# Side-chain replacements in a nanobody directed at a bacterial periplasmic protein

The target was a periplasmic protein from Pseudomonadota, with the sequence: MPNRTRLLACAAFAVLASQALAFSYQGYLLTVRADLQQKMTARFGDKAGPRLAELAEALNGALKIADEAVRVERINQIANRARYVTDPQLWQSDDYWATPAEFTAIAAGDCEDYSLAKYFALRELGMPADKLRITYVRLLRQGRLENHMVLAYYPEPGAEPWVLDNLEKRFLPARERPDLTPVYSFNDDRVWKVQTGGDRELGSPQQLRKWRELLDRVDAEVRG

The starting binder was a nanobody (VHH) of 122 residues: QVQLQESGGGLVQAGGSLRLSCAASGNISSFSVVGWYRQAPGKERELVAGIIGESITDYADSVKGRFTISRDNAKNTVYLQMNSLKPEDTAVYYCAVGRSVFIDDVDEIDYWGQGTQVTVSS

A model of the two together, with the target as the first chain:
Amino acid sequence: MPNRTRLLACAAFAVLASQALAFSYQGYLLTVRADLQQKMTARFGDKAGPRLAELAEALNGALKIADEAVRVERINQIANRARYVTDPQLWQSDDYWATPAEFTAIAAGDCEDYSLAKYFALRELGMPADKLRITYVRLLRQGRLENHMVLAYYPEPGAEPWVLDNLEKRFLPARERPDLTPVYSFNDDRVWKVQTGGDRELGSPQQLRKWRELLDRVDAEVRG
Amino acid sequence: QVQLQESGGGLVQAGGSLRLSCAASGNISSFSVVGWYRQAPGKERELVAGIIGESITDYADSVKGRFTISRDNAKNTVYLQMNSLKPEDTAVYYCAVGRSVFIDDVDEIDYWGQGTQVTVSS
């Protein structure tokens, strides 16, 4: 046992050290943290702190909702209060994914920002990752295809997902969203390519640089 | 700005192999996607193979199992290994990078190389 344990501990240590960067959703948006409010106020102005406090209150209210789907709809409504900004120059880059705290502090964002804020909120409220997919879609609007991002909620394994979208604010099942064609999706665990006959697993979201950088920035916000 | 330079094209018999290389002047790991595309005469440019993020690969159906995309971040270079080549693979091959994950949408590509000709004879 000692020699096997030491050998396994070395291998487990290497694996655990690799996974020591794994994200924890706890202690982020549900609490009113003074240091995060101060940082966001310094960056984004006097309304930032109160907006974070209001979000925390709203999320704690959503925890009291017993029906899971109604809770998910409430999170969609809360995040959708932010103003939509389509300017690709908002962050001086199309590549920047705002953290949920930054998105809340500004009260504005792009489709990625809404979807990410909803995902982090639901995960912190205890939603398992396998019920959620951040989903890249092609959106048919006014006869043109646009790239868009939504959050898909799966109430049960194999069930039809419901769509959390900042552009169509009604919480609708996928069959009522023929304007959306999903292309790729991901959660904490997997990346999928959406295709006829069943989605194909492509790999781990740890391979997505934007996702890793987002997790690092959120970790920094959580730890102060 | 990023400049991309392809090399390794040429004439090869059907069933043969070629390895394309793409050297970049800027850091390609800062882009969301890097890929190889091709354009045959009279046809539209199409995805051949792409890398999303660091190592997630996707391939056109027509090349799956025959072509392999890879990258070497230390050399700032991306490769396309092409095996079991067919006359239908004859095209100009382009290296490209983009900030969008939609690798099969050529309008979302930010920078293109000049292209290298691959000709596969019967």

The site lay mainly on target strands bearing Tyr136 to Arg138, Leu145 to His148, Val183, Tyr184, Val191, Lys193, Arg200 and Leu202, together with a loop and helix around Gln207 to Lys210. It thus combined hydrophobic side chains with several positive charges. At the start, the nanobody's CDR1 loop met target Arg209, CDR2 reached Tyr184 and residues between Val191 and Arg212, and CDR3 lay against Tyr136, Arg138 and Asn147.

Residues are numbered sequentially along each chain, without an antibody numbering scheme. All structures and binding outcomes described here were predicted by computation, and none was measured.

1. The replacement G53N, in CDR2, was predicted to impair binding relative to the starting design. Gly53 had only grazed target Gln207, and with asparagine the nanobody could not be placed reliably on the target. A polar amide may have suited this spot poorly, or the loop may have missed the flexibility of glycine, but there were no new contacts from which to judge.

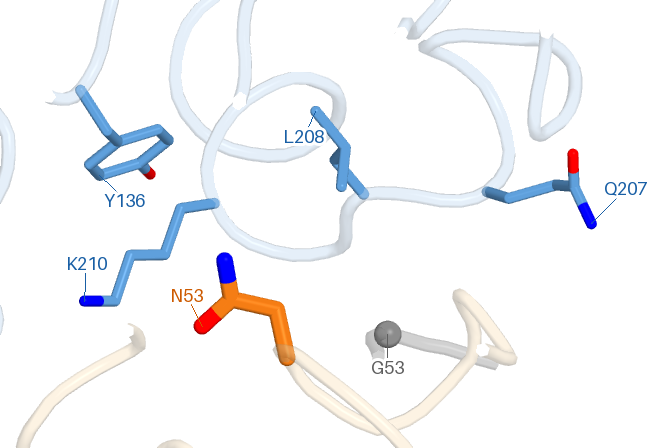
G53N near target Tyr136, Gln207, Leu208 and Lys210, with the old side chain in gray, the new one in orange and target residues in blue. Throughout, dashed lines are the polar contacts of just the one model drawn; only those that persist from model to model count as bonds in the text.

2. Predicted affinity decreased with S30G/I52V/S55G/D58E, also made from the starting design. There, the backbone of Ser30 in CDR1 had hydrogen-bonded to target Arg209. In CDR2, Ile52 had rested on target Tyr184, Ser55 had bonded to Gln207, and Asp58 had engaged Tyr184, Lys193 and Arg200. The variant's binding mode was uncertain. Glycines loosen a loop, valine shortens a hydrophobic contact and glutamate moves a charge outward, so any of the four could have contributed.

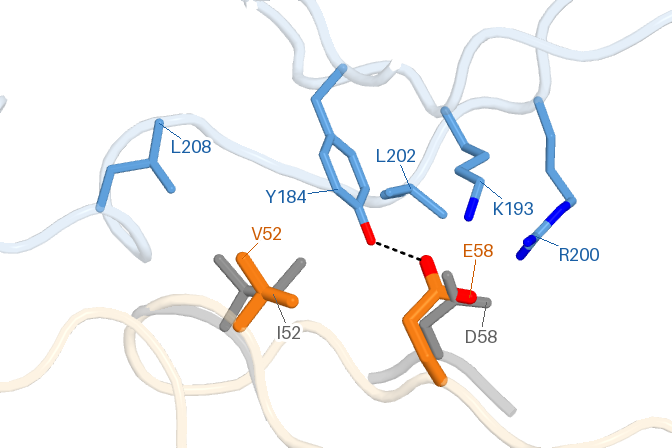
D58E and I52V, shown with target Tyr184, Lys193, Arg200, Leu202 and Leu208.

3. The CDR2 pair I52L/S55D left predicted affinity about unchanged, and the starting design was retained. Leu52 lay against target Tyr184 as its isomer isoleucine had, while Asp55 kept only a glancing contact with target Gln207 in place of the serine's hydrogen bond. Unless the two effects cancelled, that bond contributed little.

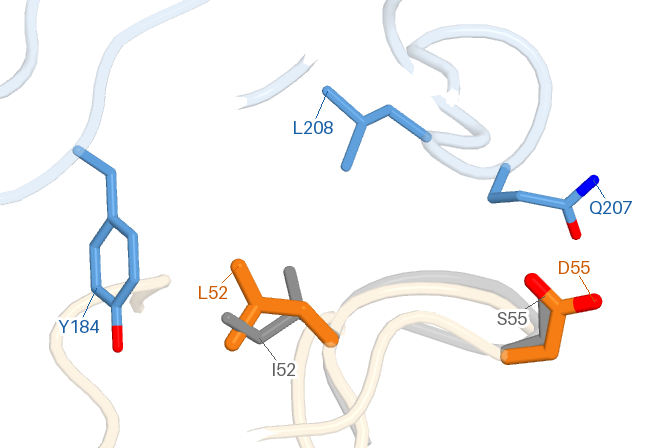
I52L and S55D beside target Tyr184, Gln207 and Leu208.

4. D58N, in CDR2, was computed to be strongly unfavorable. Asp58 had formed salt bridges with target Lys193 and Arg200 and a hydrogen bond with Tyr184, whereas the variant gave no dependable model of the complex. Asparagine is nearly the same size as aspartate but neutral, so this single replacement suggested that a negative charge was important opposite the two basic residues.

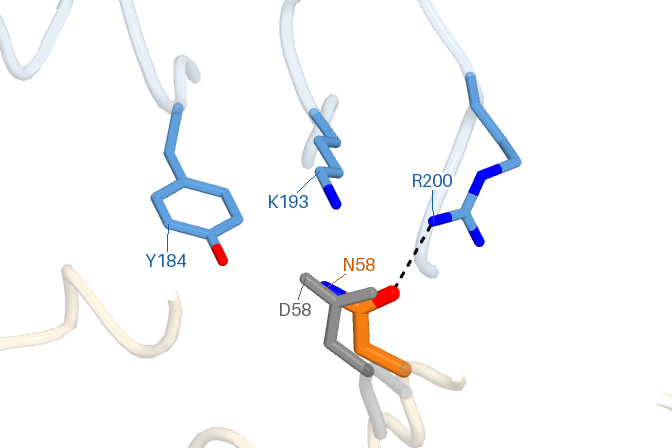
D58N with target Tyr184, Lys193 and Arg200.

5. S29Q/G53H/S55N/D105E, spread over all three CDRs, was disfavored by the calculation, leaving the starting sequence as the best design so far. The Ser29 backbone had bonded to target Arg209 and Ser55 to target Gln207, while Gly53 and Asp105 had made only marginal contacts. No trustworthy arrangement emerged for the variant, so the loss could not be traced to one residue, although it shared a polar side chain at position 53 with design 1.

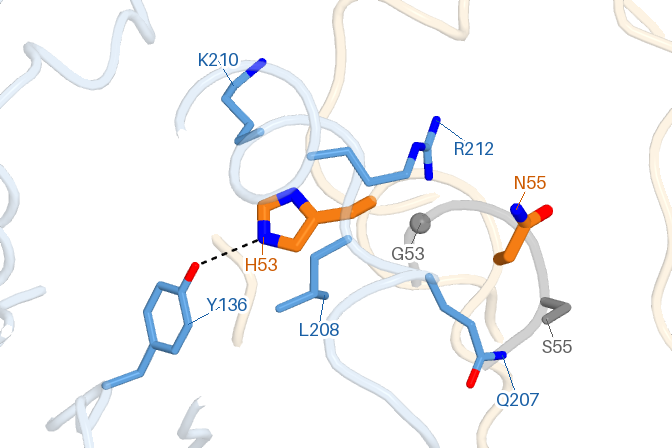
G53H and S55N near target Tyr136, Gln207, Leu208, Lys210 and Arg212.

6. S29N/F31Y/I56F/V101W was predicted to stabilize the complex and became the best design so far. In CDR2, Phe56 kept the isoleucine's contacts with target Val191, Leu202 and Gln207 and added Gly203 and Leu208. In CDR3, where valine had packed only against target Tyr136, Trp101 also reached Tyr184, Phe186, Val191 and Leu208. In CDR1, Asn29 lost the backbone bond to target Arg209, and position 31 made no lasting contact before or after. Broader burial of hydrophobic surface by the rings at 56 and 101 was the likeliest explanation, though neither replacement was made alone. All four were carried forward.

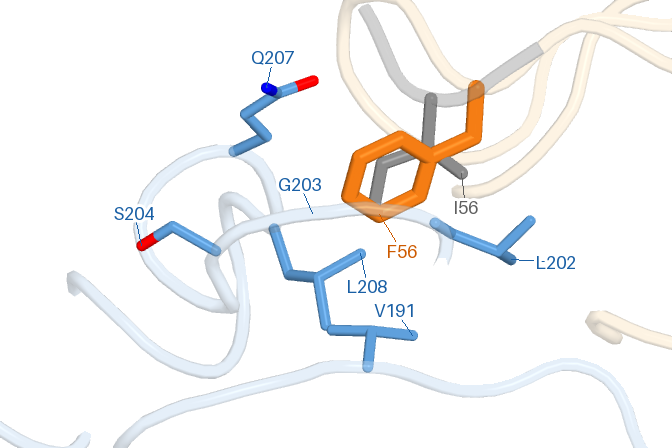
I56F among target Val191, Leu202, Gly203, Ser204, Gln207 and Leu208.

7. With G53L added, predicted affinity increased, giving a new best design so far. Glycine had scarcely met target Gln207 and Leu208, whereas Leu53 packed against Tyr136, Tyr184 and Leu208. The nanobody also shifted: its Glu54 traded contacts with target Gln207 and Arg212 for a salt bridge to Arg209, Ser55 bonded to the Gln207 backbone, and the Arg99 backbone bonded to target Asn147. Leucine probably filled a hydrophobic space that glycine had left open. The polar asparagine and histidine would have suited such a space less well, although they were tried in a different background.

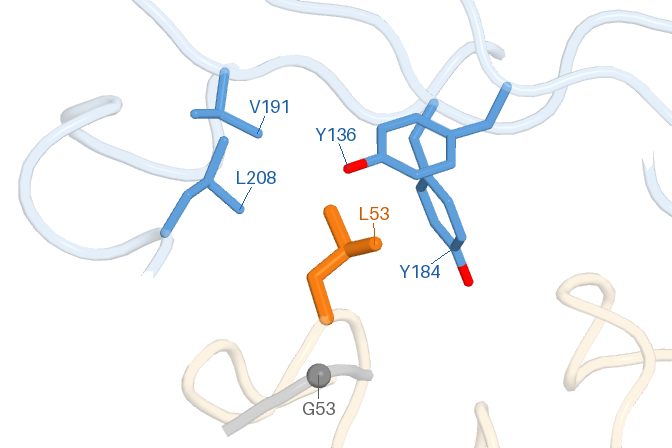
G53L with target Tyr136, Tyr184, Val191 and Leu208, the previous binder being superimposed on the new pose.

8. The CDR2 replacements F56Y/D58F were predicted to destabilize the complex relative to design 7 and were not kept. Tyr56 preserved the phenylalanine's packing and added a hydrogen bond to the backbone of target Ser204. Phe58 lay against target Lys193 and Arg200 but could not form the aspartate's salt bridges. In view of D58N, the missing charge probably outweighed the added contacts.

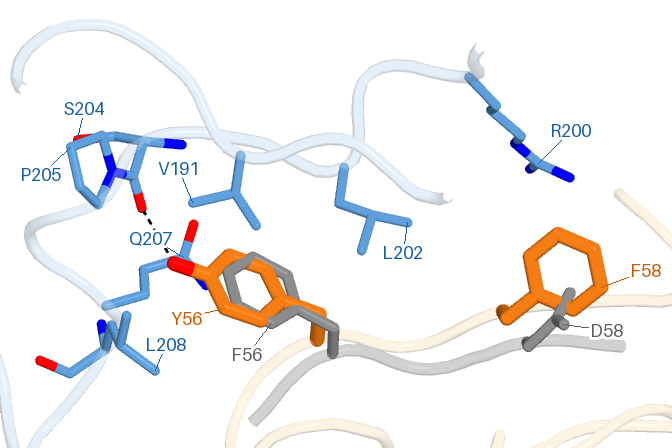
F56Y and D58F with target residues including Val191, Arg200, Leu202 and Ser204.

9. For I52V/S55D/D58A/D104Q, predicted affinity decreased sharply. In design 7, Ile52 had contacted target Tyr184 and Ser55 the Gln207 backbone, while Asp58 had paired with target Lys193 and Arg200, and Asp104 of CDR3 with Lys193. The variant could not be positioned with confidence. Removing both acidic partners of Lys193 was a plausible cause, but it could not be separated from the other two changes.

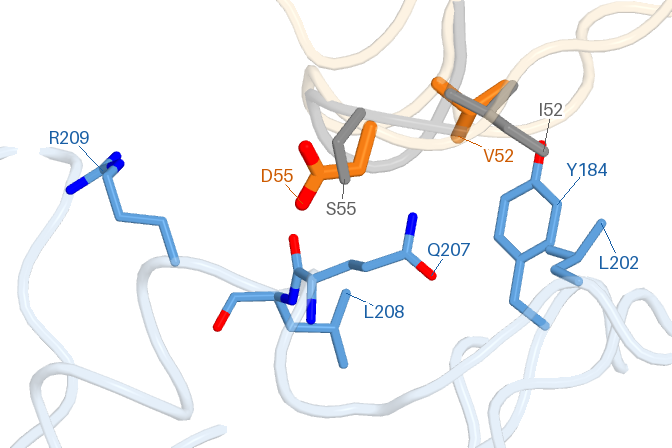
S55D and I52V, with the variant superimposed on the earlier pose, near target Tyr184, Leu202, Gln207, Leu208 and Arg209.

10. I52H/F56I, in CDR2, was strongly disfavored by the calculation, and design 7 remained the best design so far. His52 still lay against target Tyr184, and Ile56 retained the phenylalanine's partners except Gly203. So small a change in contacts did not explain the size of the loss. Partial burial of a polar imidazole at 52 and loss of the broad ring at 56 may both have been costly.

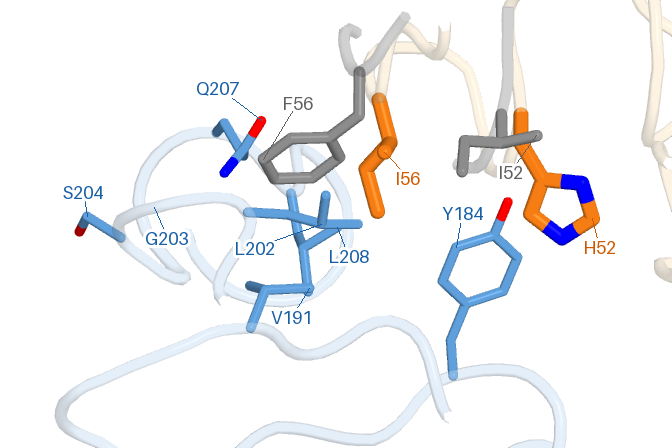
F56I and I52H with target residues including Tyr184, Val191, Leu202, Gly203 and Leu208.

11. S32K/S100M was predicted to improve binding, and both replacements entered the best design so far. Position 32, in CDR1, only brushed target Asn147 as either serine or lysine. Ser100, in CDR3, had done no more, but Met100 packed against target Arg138, Leu145, Glu146 and Asn147. Nearby, binder Glu108 gained packing against Arg138 as Phe102 lost it. A flexible, nonpolar methionine can fit along a leucine and the aliphatic parts of charged side chains, which made it the more likely contributor, although it was not tested alone.

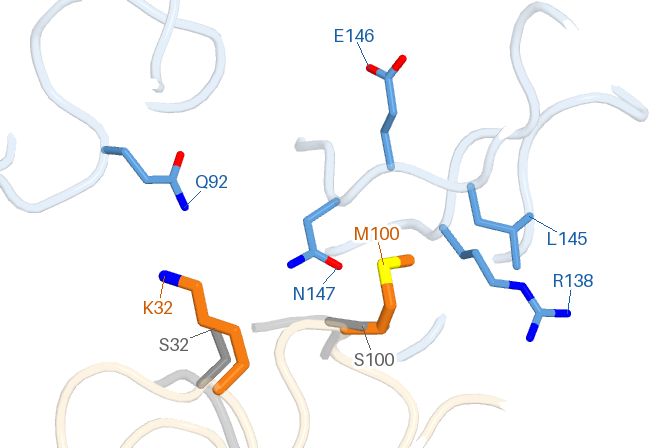
S100M and S32K near target Gln92, Arg138, Leu145, Glu146 and Asn147.

12. The CDR3 pair M100Q/I103Y was computed to be unfavorable relative to design 11. Gln100 offered a hydrogen bond to target Asn147 in place of the methionine's packing. Tyr103 packed against target Tyr184 and bonded to Lys193, both of which isoleucine had hardly reached, but the salt bridge from binder Asp104 to Lys193 disappeared. The new contacts apparently did not repay the lost packing and ion pair.

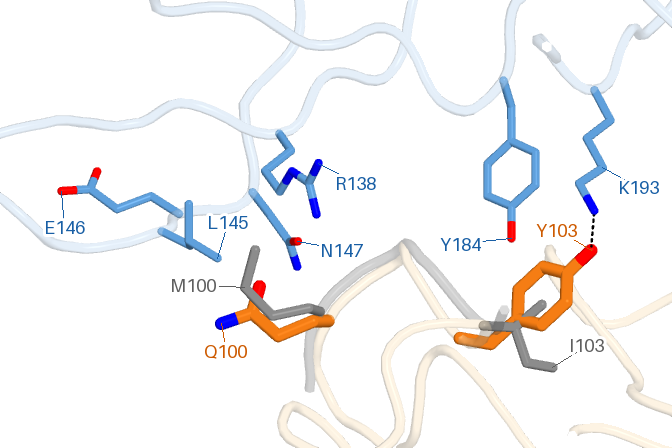
M100Q and I103Y with target Arg138, Leu145, Glu146, Asn147, Tyr184 and Lys193.

13. L53V/F56L/D58Y/D105T was predicted to impair binding and was set aside. Val53 kept the leucine's partners, Leu56 lost target Gly203, and Thr105 gave up a faint contact with target Arg138. Tyr58 packed against target Lys193, Arg200 and Leu202 and hydrogen-bonded to Arg200, but lacked the aspartate's salt bridges. Although binder Asp61 now paired with Arg200, this seemingly did not offset the neutral residue at 58, the smaller side chains at 53 and 56, or both.

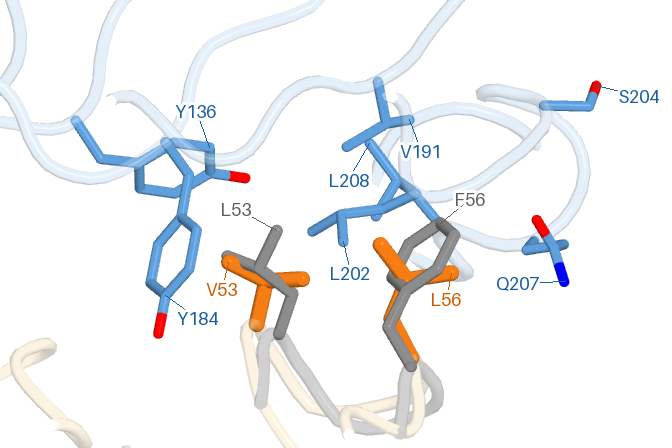
F56L and L53V among target residues including Tyr136, Tyr184, Val191, Leu202 and Leu208.

14. I52M/R99L/M100I/W101Q was predicted to destabilize the complex greatly compared with design 11. Met52 kept the contacts with target Tyr184 and Leu202, so the evident changes lay in CDR3. Leu99 lost the backbone bond to target Asn147, and Ile100 exchanged target Leu145 and Glu146 for Tyr136 and Tyr184. Gln101 bonded to target Arg138 and kept a backbone bond to Tyr184, but lost the one to Asn147 and the tryptophan's packing against Tyr136, Asn147 and Val183. Removal of the indole probably mattered, though its share could not be isolated.

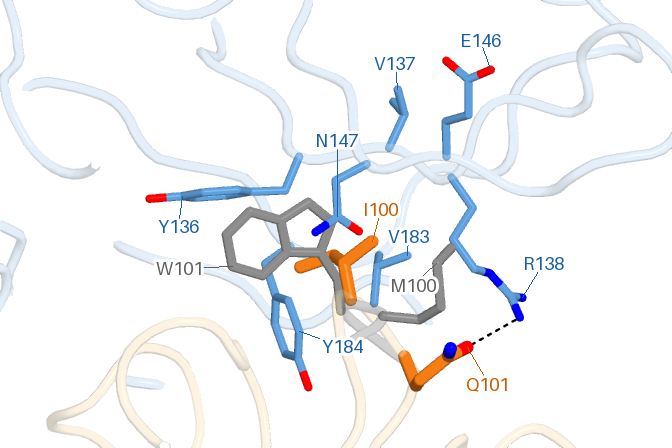
W101Q and M100I with target residues including Tyr136, Arg138, Asn147, Val183 and Tyr184.

The best design overall was design 11, which carried S29N/F31Y/S32K/G53L/I56F/S100M/V101W. Its interface was modelled with confidence, and its predicted affinity was far above that of the starting nanobody.

Its sequence was: QVQLQESGGGLVQAGGSLRLSCAASGNINSYKVVGWYRQAPGKERELVAGIILESFTDYADSVKGRFTISRDNAKNTVYLQMNSLKPEDTAVYYCAVGRMWFIDDVDEIDYWGQGTQVTVSS

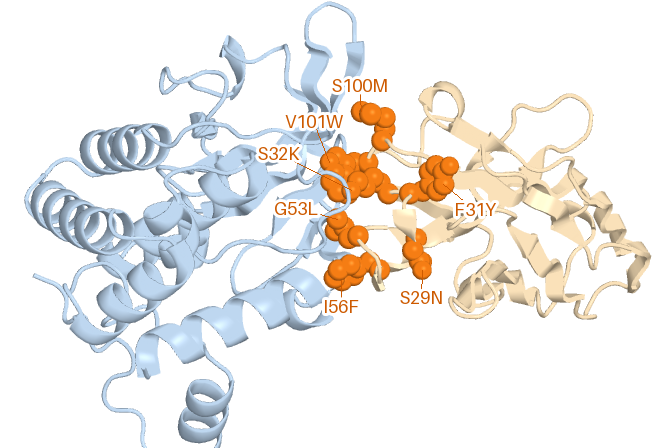
The whole final complex, with the target in pale blue, the binder in pale orange and side chains that differ from the start as orange spheres.

Taken together, the predictions favored a binder that covered the target's hydrophobic surface with large nonpolar side chains from CDR2 and CDR3. In CDR2, these were Ile52 against target Tyr184 and Leu202, Leu53 against Tyr136, Tyr184 and Leu208, and Phe56 against Val191, Leu202 and Leu208. Leucine also appeared tolerable at 52. In CDR3, Met100 lay along target Arg138 and Leu145 to Asn147, and Trp101 against Tyr136 and Val183, supported by backbone hydrogen bonds from positions 99 and 101. Of the retained replacements, only G53L was shown to be favorable by itself, and those in CDR1 made little contact.

The calculations also favored acidic side chains opposite the target's basic residues, most clearly Asp58 facing Lys193 and Arg200. In the final model, binder Glu54, Asp104 and Glu108 additionally paired with target Lys210, Lys193 and Arg138, respectively. Every design that replaced Asp58 was disfavored. The predictions likewise argued against polar residues at 52, 53, 100 and 101 and smaller ones at 56, though mostly from combined replacements, and against giving up packing or a salt bridge in return for a hydrogen bond.